Engineer: Which surface does this nanobody cover on its target, a nucleotidyltransferase domain-containing protein from Geosporobacter subterraneus?

The target: MMNNSENKPISKELNQYQTIPLIIDVIIKQVDPQKIILFGSCAKRYISKNSDIDLCVVIDEIQSPKHKRKMKISLLEKLLQITEHEVDILICSKEEWEKNHKDKSTFIGKIAGEGELIYGR

The starting nanobody: QVQLQESGGGLVQAGGSLRLSCAASGNTSSIAFMGWYRQAPGKEREFVAGILYQLPLYADSVKGRFTISRDNAKNTVYLQMNSLKPEDTAVYYCAAVDASTRKSYWGQGTQVTVSS

Computed backbone of the complex, before any changes:
């Protein structure tokens, strides 16, 4: 808008909710996920300045633990270019999700029960 | 390019209600977040309420009193503000984020004044 200082953005630039769409776009373009679930404090509809952005990213296949680690590192490197907020990414396969999402004793099952689906194809 | 136009601000007595509107125009097909921020004199701009994709979100200070809604056909977001208090007095700004271009947009603001 104008160069009026009263119209400047929040002193922390963007809060987590404004940043999440930018993060989702990077994830979609990089790994073409089946779904993305927001969980943790952002999904509970309250945040502080230092709240983490917690995302579960479900992909069609994971070939190996090494493949998963490389994918996660590549994503985190790109995300450092667009946000200062701490982003935690859990990557799981469609198979892992289907096995566990109804089982509350698993981490995936807790995410399915507490999280919010924000992208799906 | 996206333009945001706020409306609905004004003067109201404590306990009263106002409804703010923010209409988005231009290339709006990739808008993934729309919401409201406010700034009182001498204070930092703070989040009030927003819709992230389909998820409505509220600051703790307005939860239960304010309701955000969206009319997708009109690319417009509404903030229904009930049980207004003097501390709600601020300039209210609409914000939007386009996920595909990664750009943020801000409206010019609308004044809300709650008298005691």
């Amino acid at each position: 808008m104008m160069n009026n200082s009263e119209n400047k953005p929040i002193s922390k630039e963007l809060n987590q909710y404004q940043t999440i769409p930018l993060i989702i776009d990077v994830i979609i373009k990089q790994v073409d996920p089946q779904k993305i679930i927001l969980f943790g404090s952002c999904a509970k509809r309250y945040i502080s300045k230092n709240s983490d952005i917690d995302l579960c990213v479900v992909i069609d296949e994971i070939q190996s633990p090494k493949h998963k680690r490389k994918m996660k590192i590549s994503l985190l490197e790109k995300l450092l270019q667009i946000t200062e907020h701490e982003v935690d990414i859990l990557i799981c396969s469609k198979e892992e999700w289907e096995k566990n999402h109804k089982d509350k004793s698993t981490f995936i099952g807790k995410i399915a029960g507490e999280g919010e689906l924000i992208y799906g194809r | 390019q996206v333009q945001l136009q706020e409306s609905g601000g004004g003067l109201v007595q404590a306990g009263g209600s106002l409804r703010l509107s923010c209409a988005a125009s231009g290339n709006t097909s990739s808008i993934a977040f729309m919401g409201w921020y406010r700034q009182a004199p001498g204070k930092e701009r703070e989040f009030v309420a927003g819709i992230l994709y389909q998820l409505p979100l509220y600051a703790d200070s307005v939860k239960g009193r304010f309701t955000i809604s969206r009319d997708n056909a009109k690319n417009t977001v509404y903030l229904q503000m009930n049980s207004l208090k003097p501390e709600d007095t601020a300039v209210y700004y609409c914000a939007a984020v386009d996920a595909s271009t990664r750009k943020s947009y801000w409206g010019q603001g609308t004044q809300v004044t709650v008298s005691s």

Analyst: It covers a helical stretch around target Y17, Q18 and P21, reaching the loop at R45 and the strand at E116. Numbering is sequential along each chain, not an antibody scheme. All structures and outcomes here are computed, with no experimental check. Each mutant is compared with the parent, the best design so far.

Engineer: Is the S104T mutant predicted to be a tighter or looser binder than the parent?

Analyst: Neither; predicted affinity is about the same, so the parent stays. In CDR3, serine grazes target L14 and threonine grazes Q18 instead. The extra methyl seems to find little to grip.

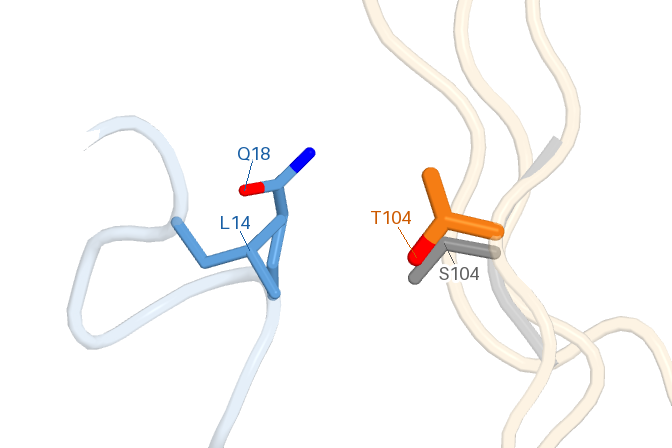
S104T near target L14 and Q18, with the old side chain gray, the new one orange and target residues blue. Dashes in these pictures mark polar contacts in a single prediction; only those that persist from model to model count as bonds in the text.

Engineer: Should Q54I+L57V, in CDR2, be expected to bind worse?

Analyst: No, it is predicted to bind far better, and it becomes the parent. Q54 has no steady partner, whereas isoleucine packs against target L117 and I118 and forms a backbone-to-backbone hydrogen bond with I118. L57 rests on target Y17 and R45; valine only brushes R45 and I47.

The pose shifts, bringing binder Y37 onto target L14, L52 onto I118, and Y53 into a hydrogen bond with the P21 backbone. Binder F33 leaves target Q18, and R102 loses its salt bridge to D25. A hydrophobic, strand-favoring isoleucine plausibly suits the target's strand, but neither substitution is isolated.

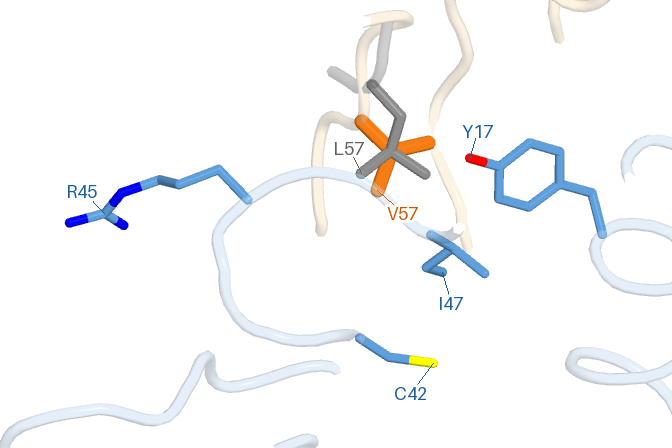
L57V with target Y17, C42, R45 and I47.

Engineer: Would you expect F33W, in CDR1, to loosen the hold?

Analyst: Yes, the predicted hold loosens greatly. Phenylalanine skims target Y17 and P21, while tryptophan presses against Y17 and Q18. The binder moves: its F47 leaves target Y17, L52 leaves I118, and Y53 loses its bond to P21. The larger ring may displace its neighbors.

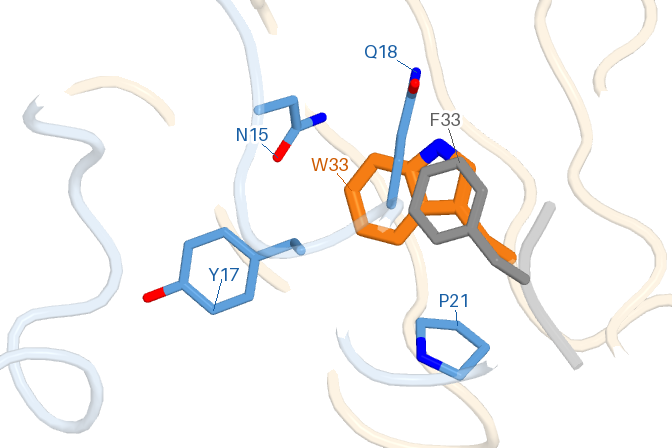
F33W with target N15, Y17, Q18 and P21.

Engineer: Is F33G predicted to bind more tightly?

Analyst: No, about as tightly in the prediction, so the parent stands. Glycine keeps only a faint touch on target P21. In a shifted pose, binder Y37 trades target L14 for N15, V97 gains L22, and Y53 loses its hydrogen bonds to the P21 and D25 backbone. The ring at 33 appears dispensable.

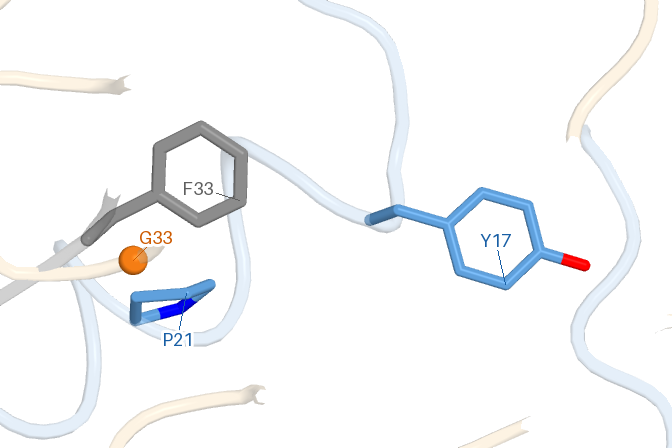
F33G with target Y17 and P21.

Engineer: Would Y53I+S104T be expected to raise or lower binding?

Analyst: It is predicted to lower it sharply, and the mutant has no reliable pose. Besides its hydrogen bonds, the parent's Y53 lies against target P21, I24, I28 and I118, while S104 just brushes Q18. Since S104T alone is neutral on the starting design, I suspect isoleucine cannot span helix and strand as tyrosine does.

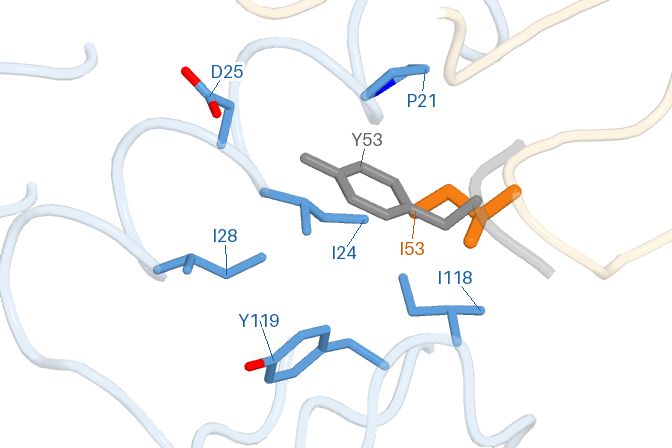
Y53I with target P21, I24, D25, I28 and I118.

Engineer: Is L52F modelled as tighter or looser?

Analyst: Much looser, by prediction, with no dependable placement. The CDR2 leucine nestles against target I20, P21 and I118. Phenylalanine is also hydrophobic, but its rigid ring may not fit there.

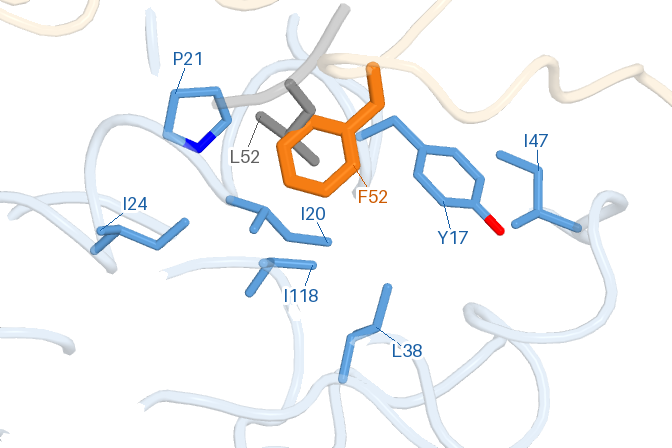
L52F with target Y17, I20, P21 and I118.

Engineer: Should we expect L52P+S104Y to bind worse than the parent?

Analyst: Yes, it is predicted to bind far worse, and its position on the target is uncertain. Proline shortens the side chain facing target I20, P21 and I118 and constrains the backbone. Tyrosine adds bulk where serine hardly reaches target Q18. Either could be responsible.

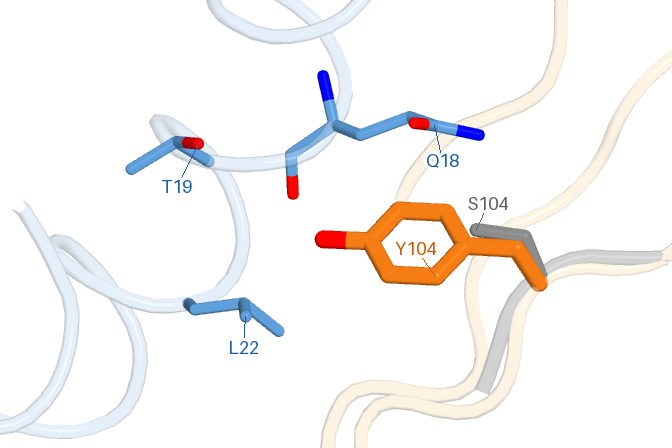
S104Y, laid onto the parent's pose, with target Q18, T19 and L22.

Engineer: Would you expect L55V to loosen the hold?

Analyst: Yes, the modelled hold is far looser, without a trustworthy pose. This CDR2 leucine lies on target E116 and I118. Valine is shorter and may not reach across that strand.

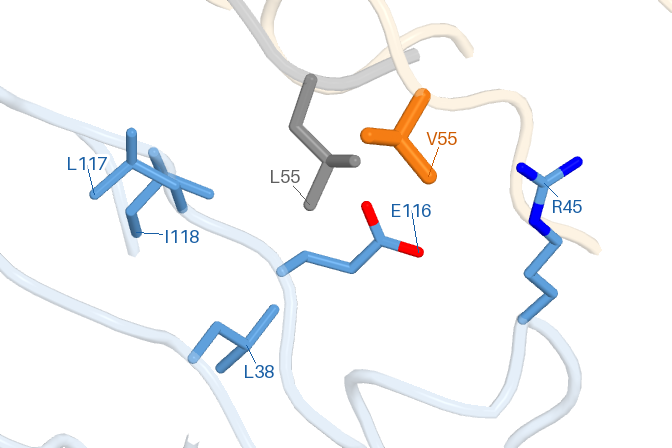
L55V with target E116, L117 and I118.

Engineer: Is L55P predicted to bind more tightly than the parent?

Analyst: No, far less tightly in the prediction, again with no settled pose. Proline also lacks leucine's reach toward target E116 and I118, and it may distort the backbone beside binder I54.

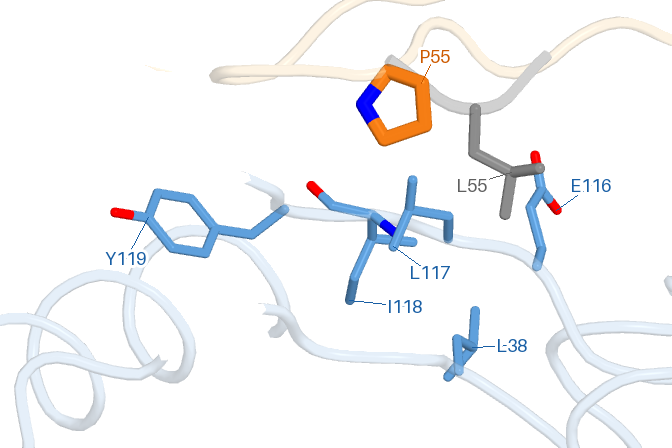
L55P with target E116, L117 and I118.

Engineer: Would L52I+D98V be expected to raise or lower binding?

Analyst: Neither; predicted binding is about unchanged, so it isn't kept. Isoleucine retains target P21 and I118 and exchanges I20 for Y17. In CDR3, valine only grazes target L22, as aspartate does. Binder F33 settles onto target P21 while V97 comes off it. An aliphatic side chain of leucine's size seems acceptable at 52.

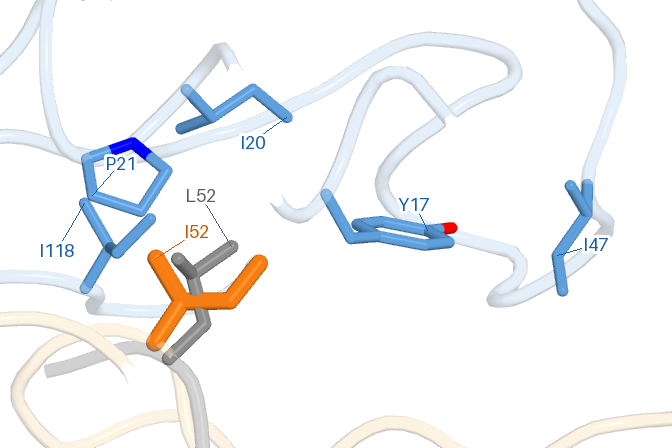
L52I with target Y17, I20, P21 and I118.

Engineer: Is R102P, in CDR3, modelled as tighter or looser?

Analyst: It is predicted to be much looser. Both residues lean on target L22, so that contact doesn't explain it. The pose shifts: binder F33 gains target Q18, but L52 loses I118 and Y53 loses its bonds to the target backbone. Proline may reshape CDR3 and pull CDR2 out of place.

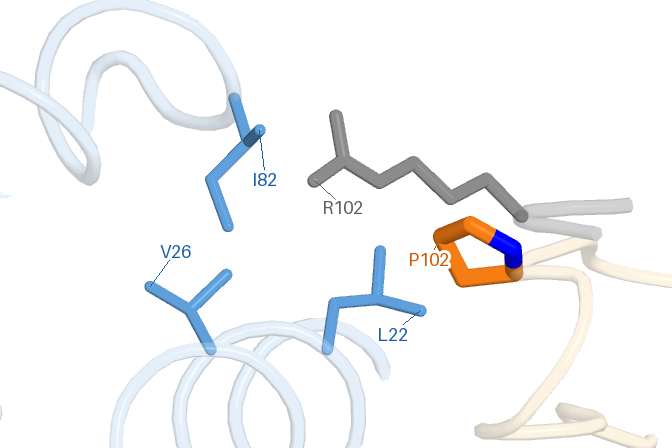
R102P with target L22, V26 and I82.

Engineer: Should we expect L52R to bind worse?

Analyst: Yes, it is expected to bind far worse, and no convincing pose emerges. Arginine would put a long, charged side chain where leucine meets target I20, P21 and I118, none of which can offset a charge.

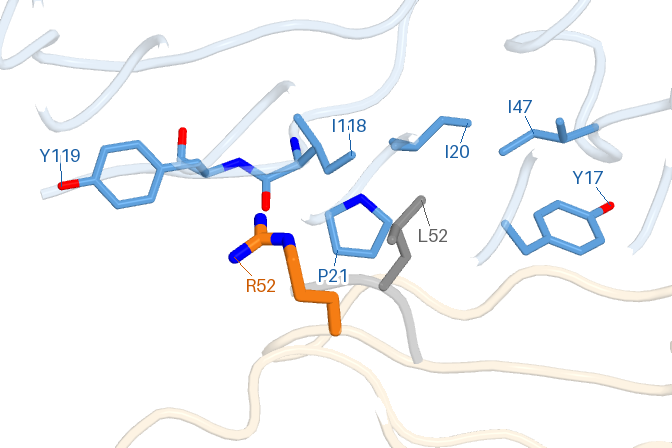
L52R, laid onto the parent's pose, with target I20, P21 and I118.

Engineer: Would you expect F33H to loosen the hold?

Analyst: Yes, the predicted hold loosens, though less than with tryptophan. Histidine sits against target P21, which phenylalanine only skims. The pose shifts, and binder V97 moves from target P21 to L22. These contacts don't explain the loss, though a polar ring may suit that surface poorly.

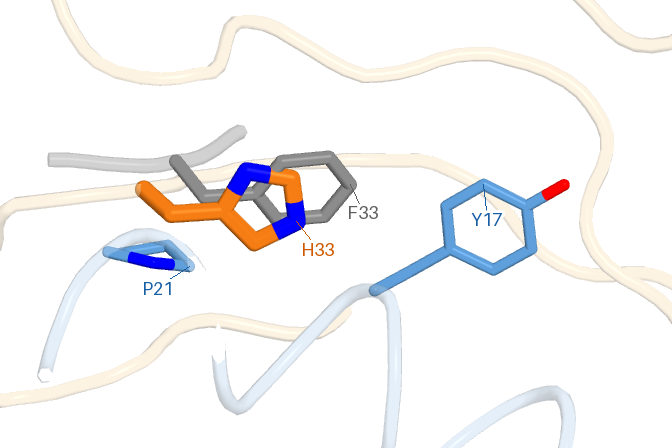
F33H with target Y17 and P21.

Engineer: Is Y53K+Y58G predicted to bind more tightly?

Analyst: No, it is modelled as far weaker, with no reliable pose. Lysine replaces the ring covering target P21, I24, I28 and I118 with a flexible, charged chain. Y58 only brushes target R45 and Y46, but glycine could destabilize CDR2, so the blame can't be assigned.

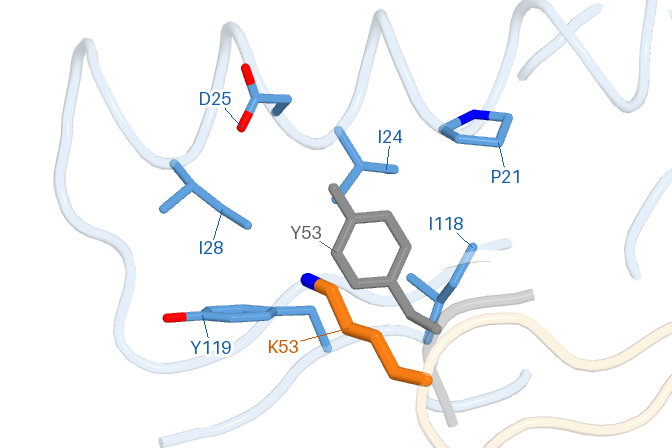
Y53K, laid onto the parent's pose, with target P21, I24, I28 and I118.

Engineer: Would F33A be expected to raise or lower binding?

Analyst: It is predicted to raise it, and this mutant becomes the parent. Alanine packs on target P21, replacing phenylalanine's light touch on Y17 and P21, while binder V97 moves from P21 to L22. Histidine makes similar contacts and fares worse, so I infer that a small nonpolar group fits best, giving packing that glycine lacks without a ring's bulk.

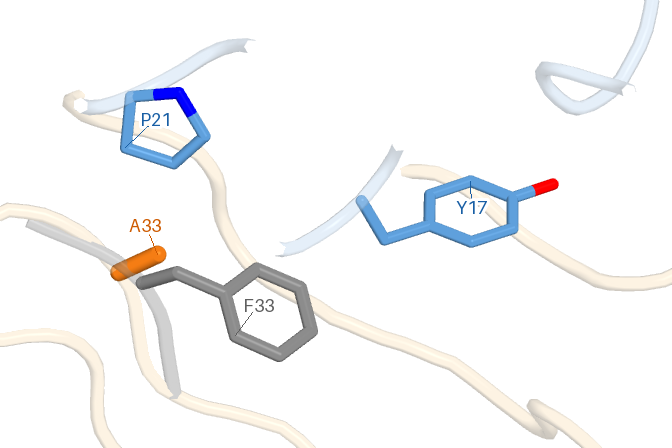
F33A with target Y17 and P21.

Engineer: Is L52I+S104T modelled as tighter or looser than this parent?

Analyst: Tighter, by prediction, and both substitutions are kept. Isoleucine retains leucine's contacts with target I20 and I118 and adds Y17 and P21. Threonine hydrogen-bonds to target Q18, as serine does in this parent. Binder A32 and V97 gain target P21, while Y53 loses its bonds to the target backbone. Both substitutions appear earlier in neutral mutants, so A33 may make room for the broader packing, but neither can be credited alone.

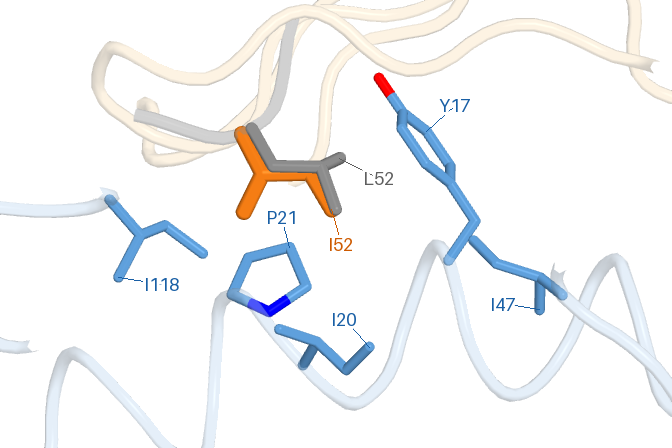
L52I with target Y17, I20, P21 and I118.

Engineer: Which design is best overall?

Analyst: The one carrying F33A+L52I+Q54I+L57V+S104T, predicted to bind far better than the start, with a confidently modelled interface.

Its sequence: QVQLQESGGGLVQAGGSLRLSCAASGNTSSIAAMGWYRQAPGKEREFVAGIIYILPVYADSVKGRFTISRDNAKNTVYLQMNSLKPEDTAVYYCAAVDASTRKTYWGQGTQVTVSS

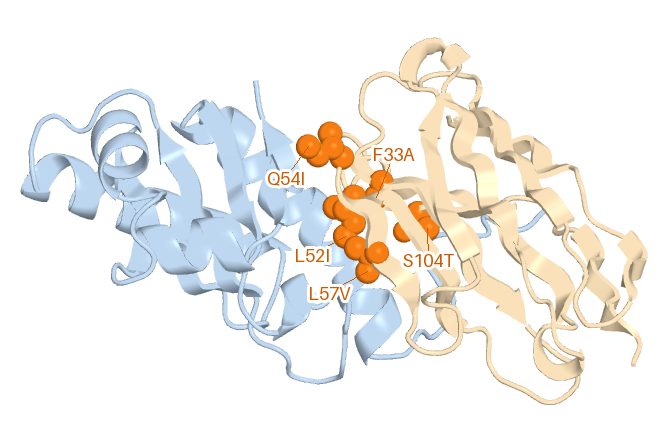
The whole final complex, with the target pale blue, the binder pale orange and side chains that differ from the start as orange spheres.

Engineer: What does this target want from a binder?

Analyst: The predictions favor hydrophobic CDR2 packing across the target's helix and strand. That means leucine or isoleucine at binder 52 against target I20, P21 and I118, and tyrosine at 53, whose packing seems to matter more than its hydrogen bonds. They favor leucine at 55 over target E116 and I118, and isoleucine at 54 along the strand, with valine at 57 as its companion.

Around the helix, they favor alanine at binder 33 against target P21, supported by binder Y37 and F47 on Y17, V97 on P21 and L22, and a small hydroxyl side chain at 104 facing Q18. They disfavor tryptophan or histidine at 33, phenylalanine or arginine at 52, valine or proline at 55, proline at 102, and probably replacing the tyrosine at 53.